A proline sits in an exposed loop of our target, the response regulator receiver domain from Gaiella occulta. Its rigid ring has no backbone NH to donate a hydrogen bond, and offers a binder a small, greasy knob.

Here is the target sequence: MAARSGVTVLIAEDEELMRSFASRVLAEAGYAVVVAGDGVEALELLRERLDVVDLVLTDLDMPGMTGRELLQRVRELAPGLPVLLMSGYTSDGVDAEIAAAAPAAFIAKPFASGALTARVAELLASAGA

And here is the 63-residue minibinder we started from: SLEPRMIKQIKKLAKKIKGMAVKAGDKDLYATVKMIATDPEFTLVDRIVQLKYYLKKAKKAEQ

In silico complex, binder last:
């Protein structure tokens, strides 16, 4: 299988089980993956790899720097970089943050592996159009 | 084959979390676990990972 045009996803997730799952699913789908265990690490990696990272996948509920805070920092650093939020909450407030921070979307936990790959592909396509 | 062992693990995880959900009166957790265990969009691996994640969350919420 040839590389998927070098599309790289940065994953920010503090829970090892979910971080490993998302990493394997996206790698199997052909994405390059960079993993971070918290928002601060994710932001540091993004600064180092800004020209390489094509999408940030972040958990909303992370200790320290939350996914909301990370989204804000990403918008300051890379205004057009797509961000996909993993959320365990209902839509209270999430829709407004997504609207304010386009290109952004959410995926509700729990999600199947196929739903994750589909959502990533949808966001990448809409951001490139 | 791994499939029968995975199915046993899924049933065990789901039963445990459902019991915790009933004890806590947490209808959302119960429904979530039922969906993970039965929805055909989830592969067996998906089910195990997601159920382990929710077991960990349920244990944190217990006191």
């Amino acid at each position: 299988m040839a590389a998927r045009s070098g599309v790289t996803v940065l994953i920010a997730e503090d829970e090892e089980l979910m971080r490993s799952f998302a990493s394997r699913v996206l790698a199997e789908a052909g994405y390059a993956v960079v993993v971070a265990g918290d928002g601060v690490e994710a932001l540091e990696l993004l600064r180092e790899r800004l020209d390489v990272v094509d999408l940030v996948l972040t958990d909303l509920d992370m200790p320290g720097m939350t996914g909301r805070e990370l989204l804000q920092r990403v918008r300051e650093l890379a205004p057009g970089l797509p961000v996909l939020l993993m959320s365990g909450y209902t839509s209270d407030g999430v829709d407004a943050e997504i609207a304010a921070a386009a290109p952004a979307a959410f995926i509700a936990k729990p999600f199947a592996s196929g739903a994750l790959t589909a959502r990533v592909a949808e966001l990448l396509a809409s951001a490139g159009a | 084959s791994l499939e029968p062992r995975m199915i046993k693990q899924i049933k065990k995880l789901a039963k445990k979390i459902k019991g915790m959900a009933v004890k806590a009166g947490d209808k959302d957790l119960y429904a979530t676990v039922k969906m993970i265990a039965t929805d055909p969009e989830f592969t067996l691996v998906d089910r195990i990972v997601q159920l382990k994640y929710y077991l960990k969350k349920a244990k944190k919420a217990e006191q």

Every structure and binding effect you will meet was inferred by computation, and none was observed in an experiment.

That proline was Pro110, in a target loop with Lys109, Phe111 and Ala112. Nearby lay Glu15, and the helical residues Leu17, Met18, Phe21, Arg24 and Ser113. The binder met this site with its second helix, its third helix and the loop between them. In each round, a script made one swap in the best design so far, which I will call the parent sequence.

## Round 1: Phe42 to Gln

We began with Phe42 to Gln in the binder's loop, where the ring rested against the target's Pro110, Phe111 and Ala112. The swap was predicted to be strongly unfavorable for binding. The complex could no longer be modelled with confidence, probably because a flexible, polar amide replaced a flat, greasy surface poorly.

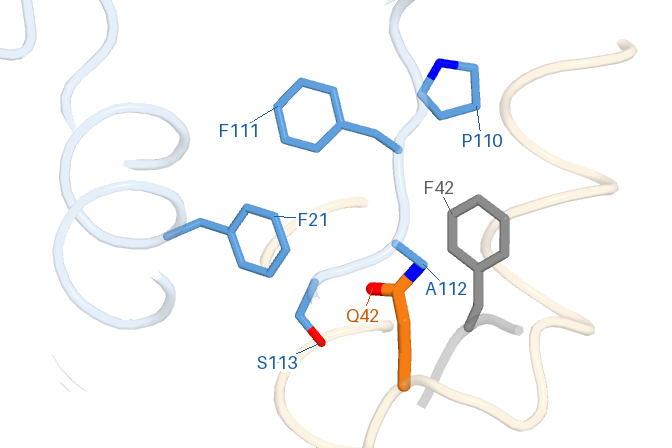
Phe42 to Gln, with the old side chain in gray, the new one in orange, and the target's Phe21, Pro110, Phe111, Ala112 and Ser113 in blue. Each close-up shows one of several predicted models, with close polar atoms joined by dashes; the description keeps to bonds found in a majority of the models.

## Round 2: Phe42 to Ile

Next came Phe42 to Ile, replacing the same ring on the Pro110 loop. Once this swap was made, the predicted interaction was severely undermined. Again, no reliable arrangement of the two proteins emerged. Isoleucine is hydrophobic too, so greasiness alone was apparently not enough.

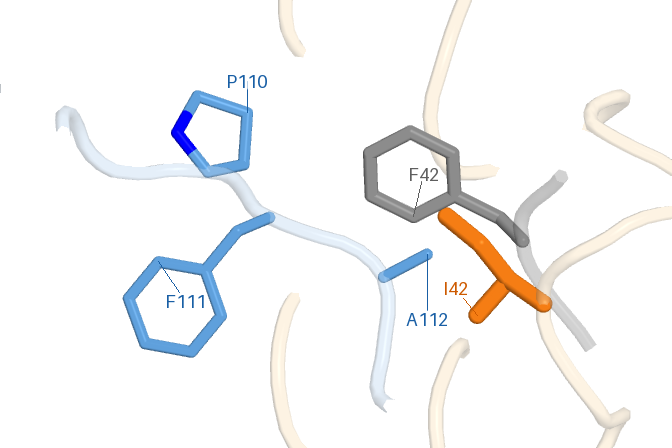
Phe42 to Ile, beside the target's Pro110, Phe111 and Ala112.

## Round 3: Phe42 to Tyr

Phe42 to Tyr added a hydroxyl to the ring that lay against Pro110, Phe111 and Ala112. This weakened predicted affinity for the target. The tyrosine hydrogen-bonded to the backbone of Pro110 and Phe111 but no longer nestled against the proline. The binder's Asp46 traded its packing with Ala112 and Ser113 for a salt bridge to Arg24, and its Lys56 lost packing with Glu15. Accommodating the hydroxyl may have shifted the binder.

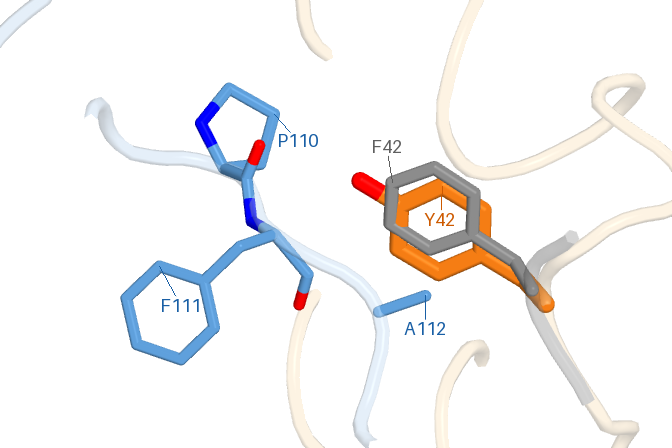
Phe42 to Tyr, with the target's Pro110, Phe111 and Ala112.

## Round 4: Met35 to Phe

On the binder's second helix, Met35 leaned on Pro110. Met35 to Phe was predicted to be neutral for binding. The new ring touched the same proline and apparently added nothing useful, so methionine stayed.

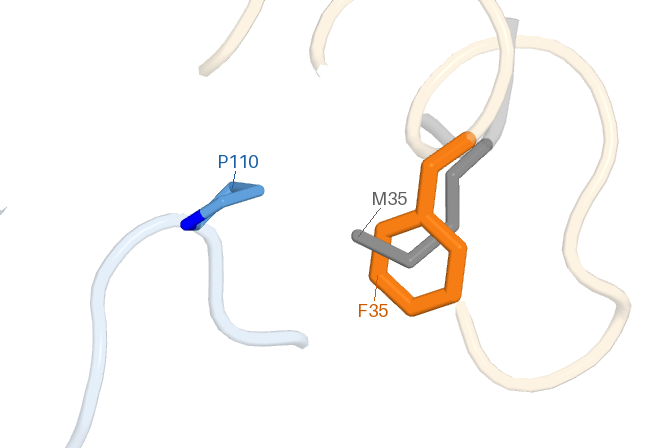
Met35 to Phe, next to the target's Pro110.

## Round 5: Phe42 to Thr

Phe42 to Thr took us back to the ring covering Pro110, Phe111 and Ala112. With this swap, the modelled interaction was badly undermined. The binder's placement became uncertain, as it had with glutamine and isoleucine. What all three lacked was an aromatic face, a natural partner for proline.

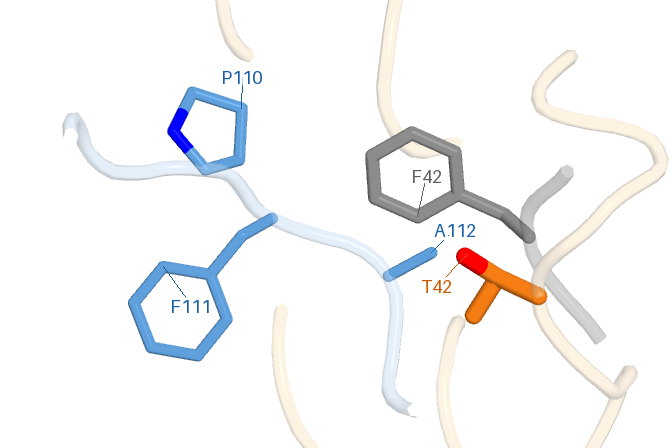
Phe42 to Thr, near the target's Pro110, Phe111 and Ala112.

## Round 6: Lys57 to Met

Lys57, on the binder's third helix, had no lasting contact with the target. Lys57 to Met improved predicted affinity, and the design became the parent sequence. The methionine settled against Glu15, perhaps covering the carbon stem of that side chain, although so modest a contact is only a tentative explanation.

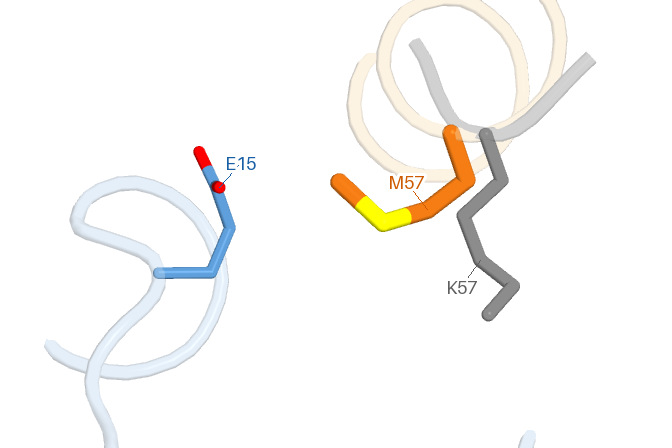
Lys57 to Met, with the target's Glu15.

## Round 7: Gln50 to Trp

Gln50, also on the third helix, touched Pro110 and hydrogen-bonded to the backbone of Phe111. Gln50 to Trp was predicted to be strongly favorable for binding, and it joined Met57 in the parent sequence.

The tryptophan kept both interactions and also reached the target's Met18, Phe21, Lys109 and Phe111 with its broad rings. The binder's Val49 gained contact with Leu17 as well. The likely reason for the gain was that an indole can fill a hydrophobic hollow while its NH still donates a hydrogen bond.

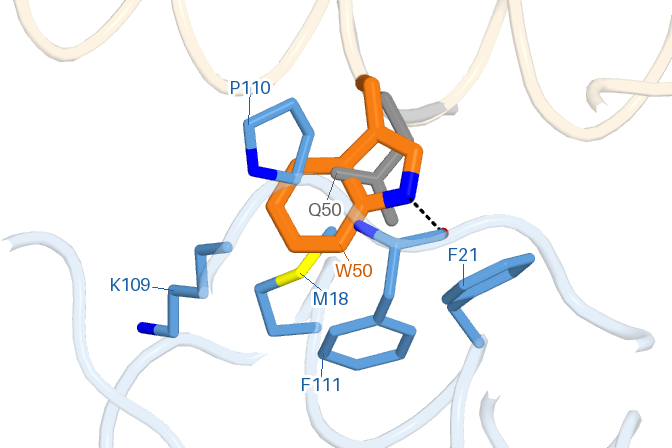
Gln50 to Trp, among the target's Met18, Phe21, Lys109, Pro110 and Phe111.

## Round 8: Phe42 to Trp

Phe42 to Trp enlarged the ring resting on Pro110, Phe111 and Ala112. Once it was made, the predicted interaction was undermined. The tryptophan touched the same residues, but Val49 lost Leu17. The extra bulk may have nudged the binder out of its best fit.

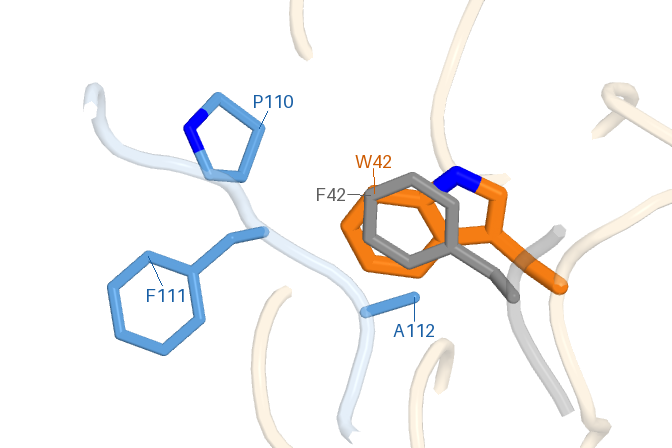
Phe42 to Trp, against the target's Pro110, Phe111 and Ala112.

## Round 9: Met35 to Glu

Met35 to Glu put a charge where methionine had leaned on Pro110. This left predicted affinity essentially as it was, and the swap was not kept. The glutamate only grazed the proline. Together with round 4, that suggested position 35 contributed little.

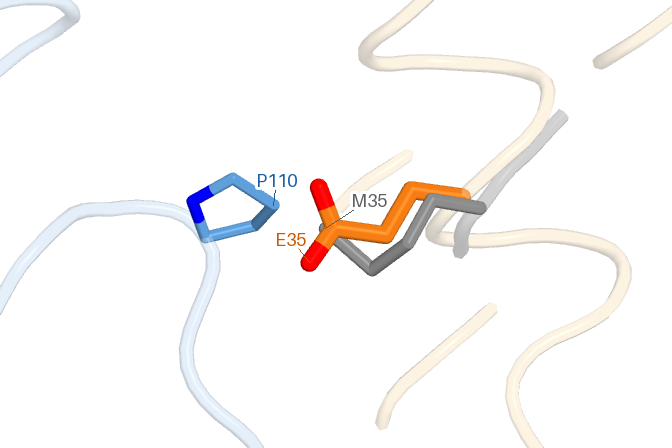
Met35 to Glu, near the target's Pro110.

## Round 10: Val49 to Thr

The binder's Val49 lay on the third helix against Leu17 and Phe21. Val49 to Thr was predicted to be neutral for binding, and valine stayed. Threonine, similar in shape but more polar, held on to Phe21 and let go of Leu17, so that contact seemed to be worth little by itself.

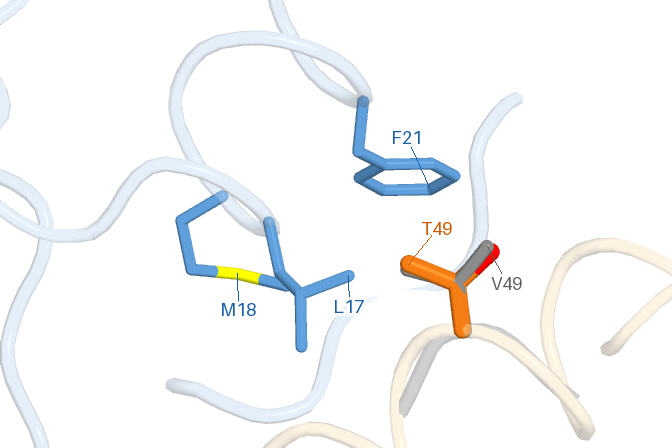
Val49 to Thr, with the target's Leu17, Met18 and Phe21.

## Round 11: Thr43 to Ile

Thr43, in the binder's loop, only brushed Ser113. With Thr43 to Ile, the predicted interaction was severely undermined. The isoleucine found no stable partner on the target. Meanwhile Asp46 lost its packing with Ala112 and Ser113 and its hydrogen bond to the Ser113 backbone, and formed a salt bridge with Arg24. A threonine just before a helix often caps it, so Thr43 may have been holding Asp46 in position.

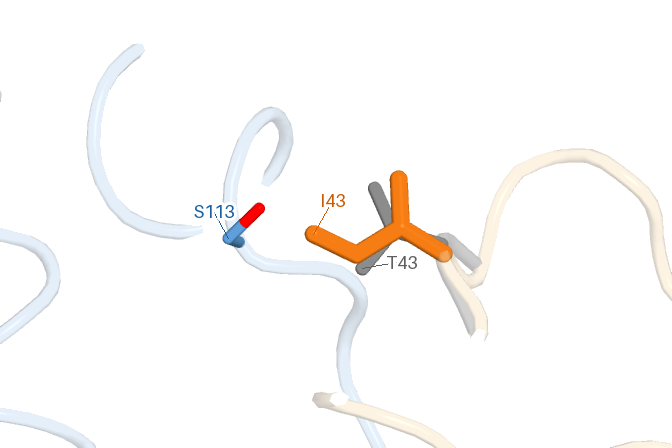
Thr43 to Ile, beside the target's Ser113.

## Round 12: Lys52 to Tyr

Lys52, on the binder's third helix, made glancing contact with Leu17. Lys52 to Tyr left predicted affinity about where it was, and was not carried forward. The ring likewise just skimmed Leu17, as one might expect at the rim of an interface.

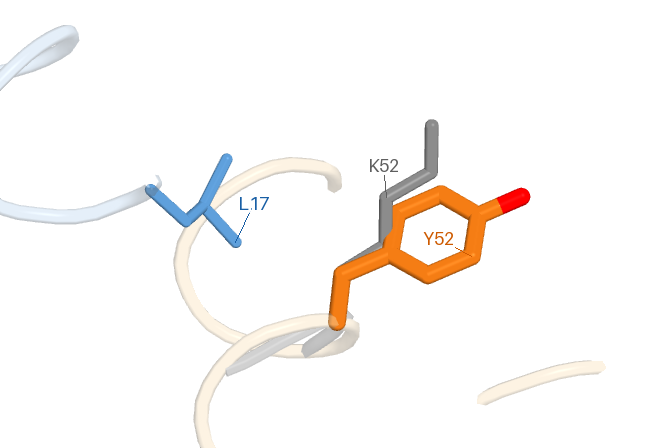
Lys52 to Tyr, near the target's Leu17.

## Round 13: Phe42 to Tyr

Phe42 to Tyr came up again, now with Trp50 and Met57 present and the old ring still on Pro110, Phe111 and Ala112. This time it was predicted to be neutral for binding, and phenylalanine stayed. The tyrosine made the same backbone hydrogen bonds as in round 3 but kept its packing with Pro110, while Val49 lost Leu17. Perhaps the newer parent sequence held the binder steadily enough to tolerate the hydroxyl.

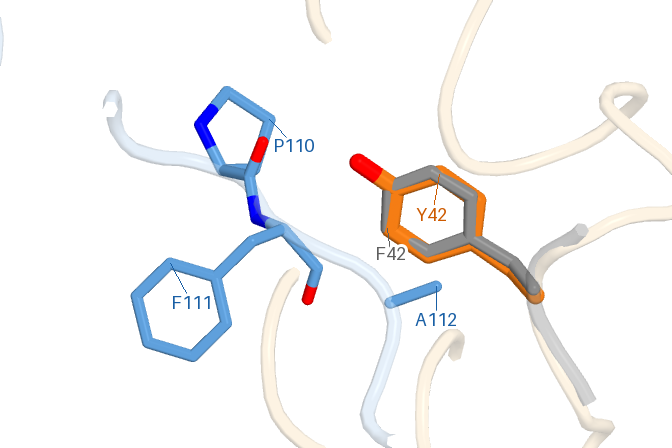
Phe42 to Tyr, alongside the target's Pro110, Phe111 and Ala112.

## Round 14: Ile36 to Tyr

Ile36, on the binder's second helix, pressed against Pro110. Once Ile36 to Tyr was made, the modelled interaction was greatly undermined. The tyrosine still touched the proline, and the only contact lost was that of Val49 with Leu17, too little to explain the drop. Crowding by the larger ring was one possibility.

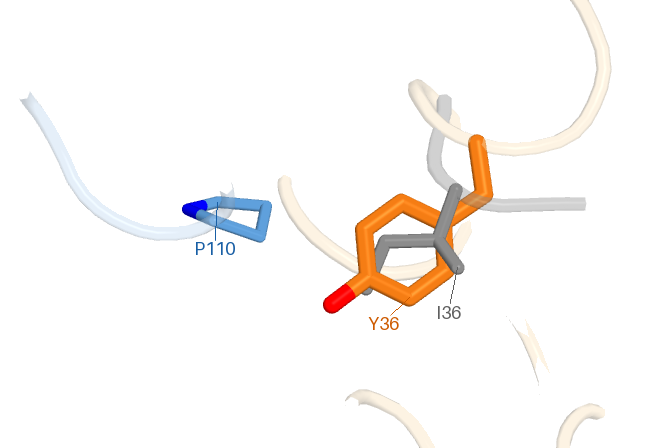
Ile36 to Tyr, against the target's Pro110.

## Round 15: Lys52 to Arg

Lys52 to Arg kept the positive charge on the side chain that had skimmed Leu17. It left predicted affinity much the same, so lysine stayed. Arginine lay more fully against Leu17, again suggesting that there was little to gain at this edge.

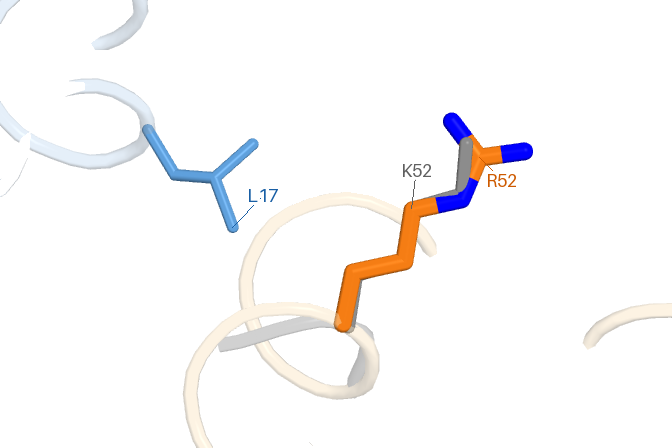
Lys52 to Arg, beside the target's Leu17.

## Round 16: Trp50 to Phe

The binder's Trp50 touched Met18, Phe21, Lys109, Pro110 and Phe111, and hydrogen-bonded to the Phe111 backbone. Trp50 to Phe was predicted to be unfavorable for binding. Phenylalanine reached the same residues but could not make the hydrogen bond, and Val49 lost Leu17. Since glutamine had offered the bond without the bulk, tryptophan probably did best by supplying both.

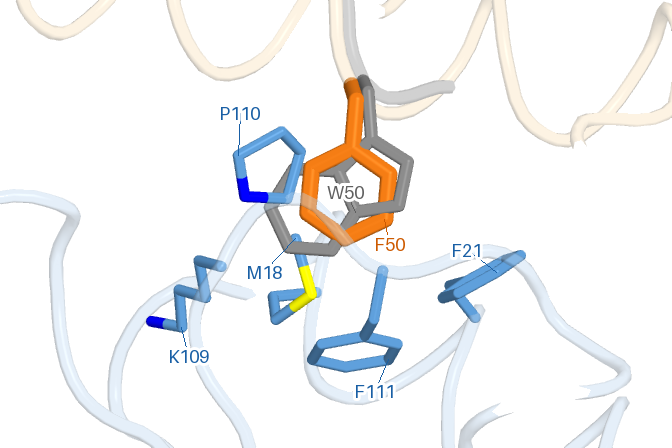
Trp50 to Phe, among the target's Met18, Phe21, Lys109, Pro110 and Phe111.

## The resulting design

The best design was the one from round 7, carrying Lys57 to Met and Gln50 to Trp: SLEPRMIKQIKKLAKKIKGMAVKAGDKDLYATVKMIATDPEFTLVDRIVWLKYYLKMAKKAEQ

It was predicted to bind far better than the starting design, and its interface was modelled with confidence. In that final model, Met57 was not among the steady contacts, while the binder's Lys56 and Lys60 formed salt bridges with Glu15, so the reason for the methionine's benefit remained uncertain.

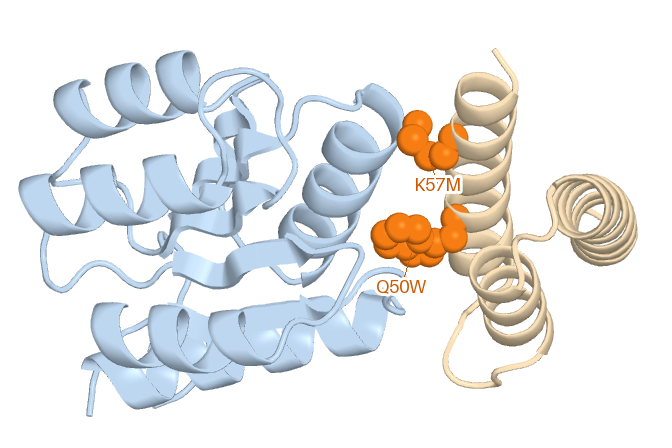
The whole final complex, with the target in pale blue, the binder in pale orange, and side chains that differ from the start as orange spheres.

So what did this target want? Above all, the predictions favored two aromatic anchors in the binder. One was tryptophan at 50, filling the space between the target's Met18, Phe21 and Pro110 loop while bonding to the Phe111 backbone. The other was phenylalanine at 42, lying over Pro110, Phe111 and Ala112, with tyrosine a match only in the improved design.

Around them, the predictions favored isoleucine at 36, threonine at 43 and methionine at 57. The models also featured the binder's Asp46 bonding to Ser113 and its Tyr53 bonding to Lys109, though neither was itself swapped. Positions 35, 49 and 52 tolerated what was tried. The changes to avoid, by these predictions, were a non-aromatic or oversized side chain at 42, tyrosine at 36, isoleucine at 43, and a ring at 50 that cannot donate a hydrogen bond.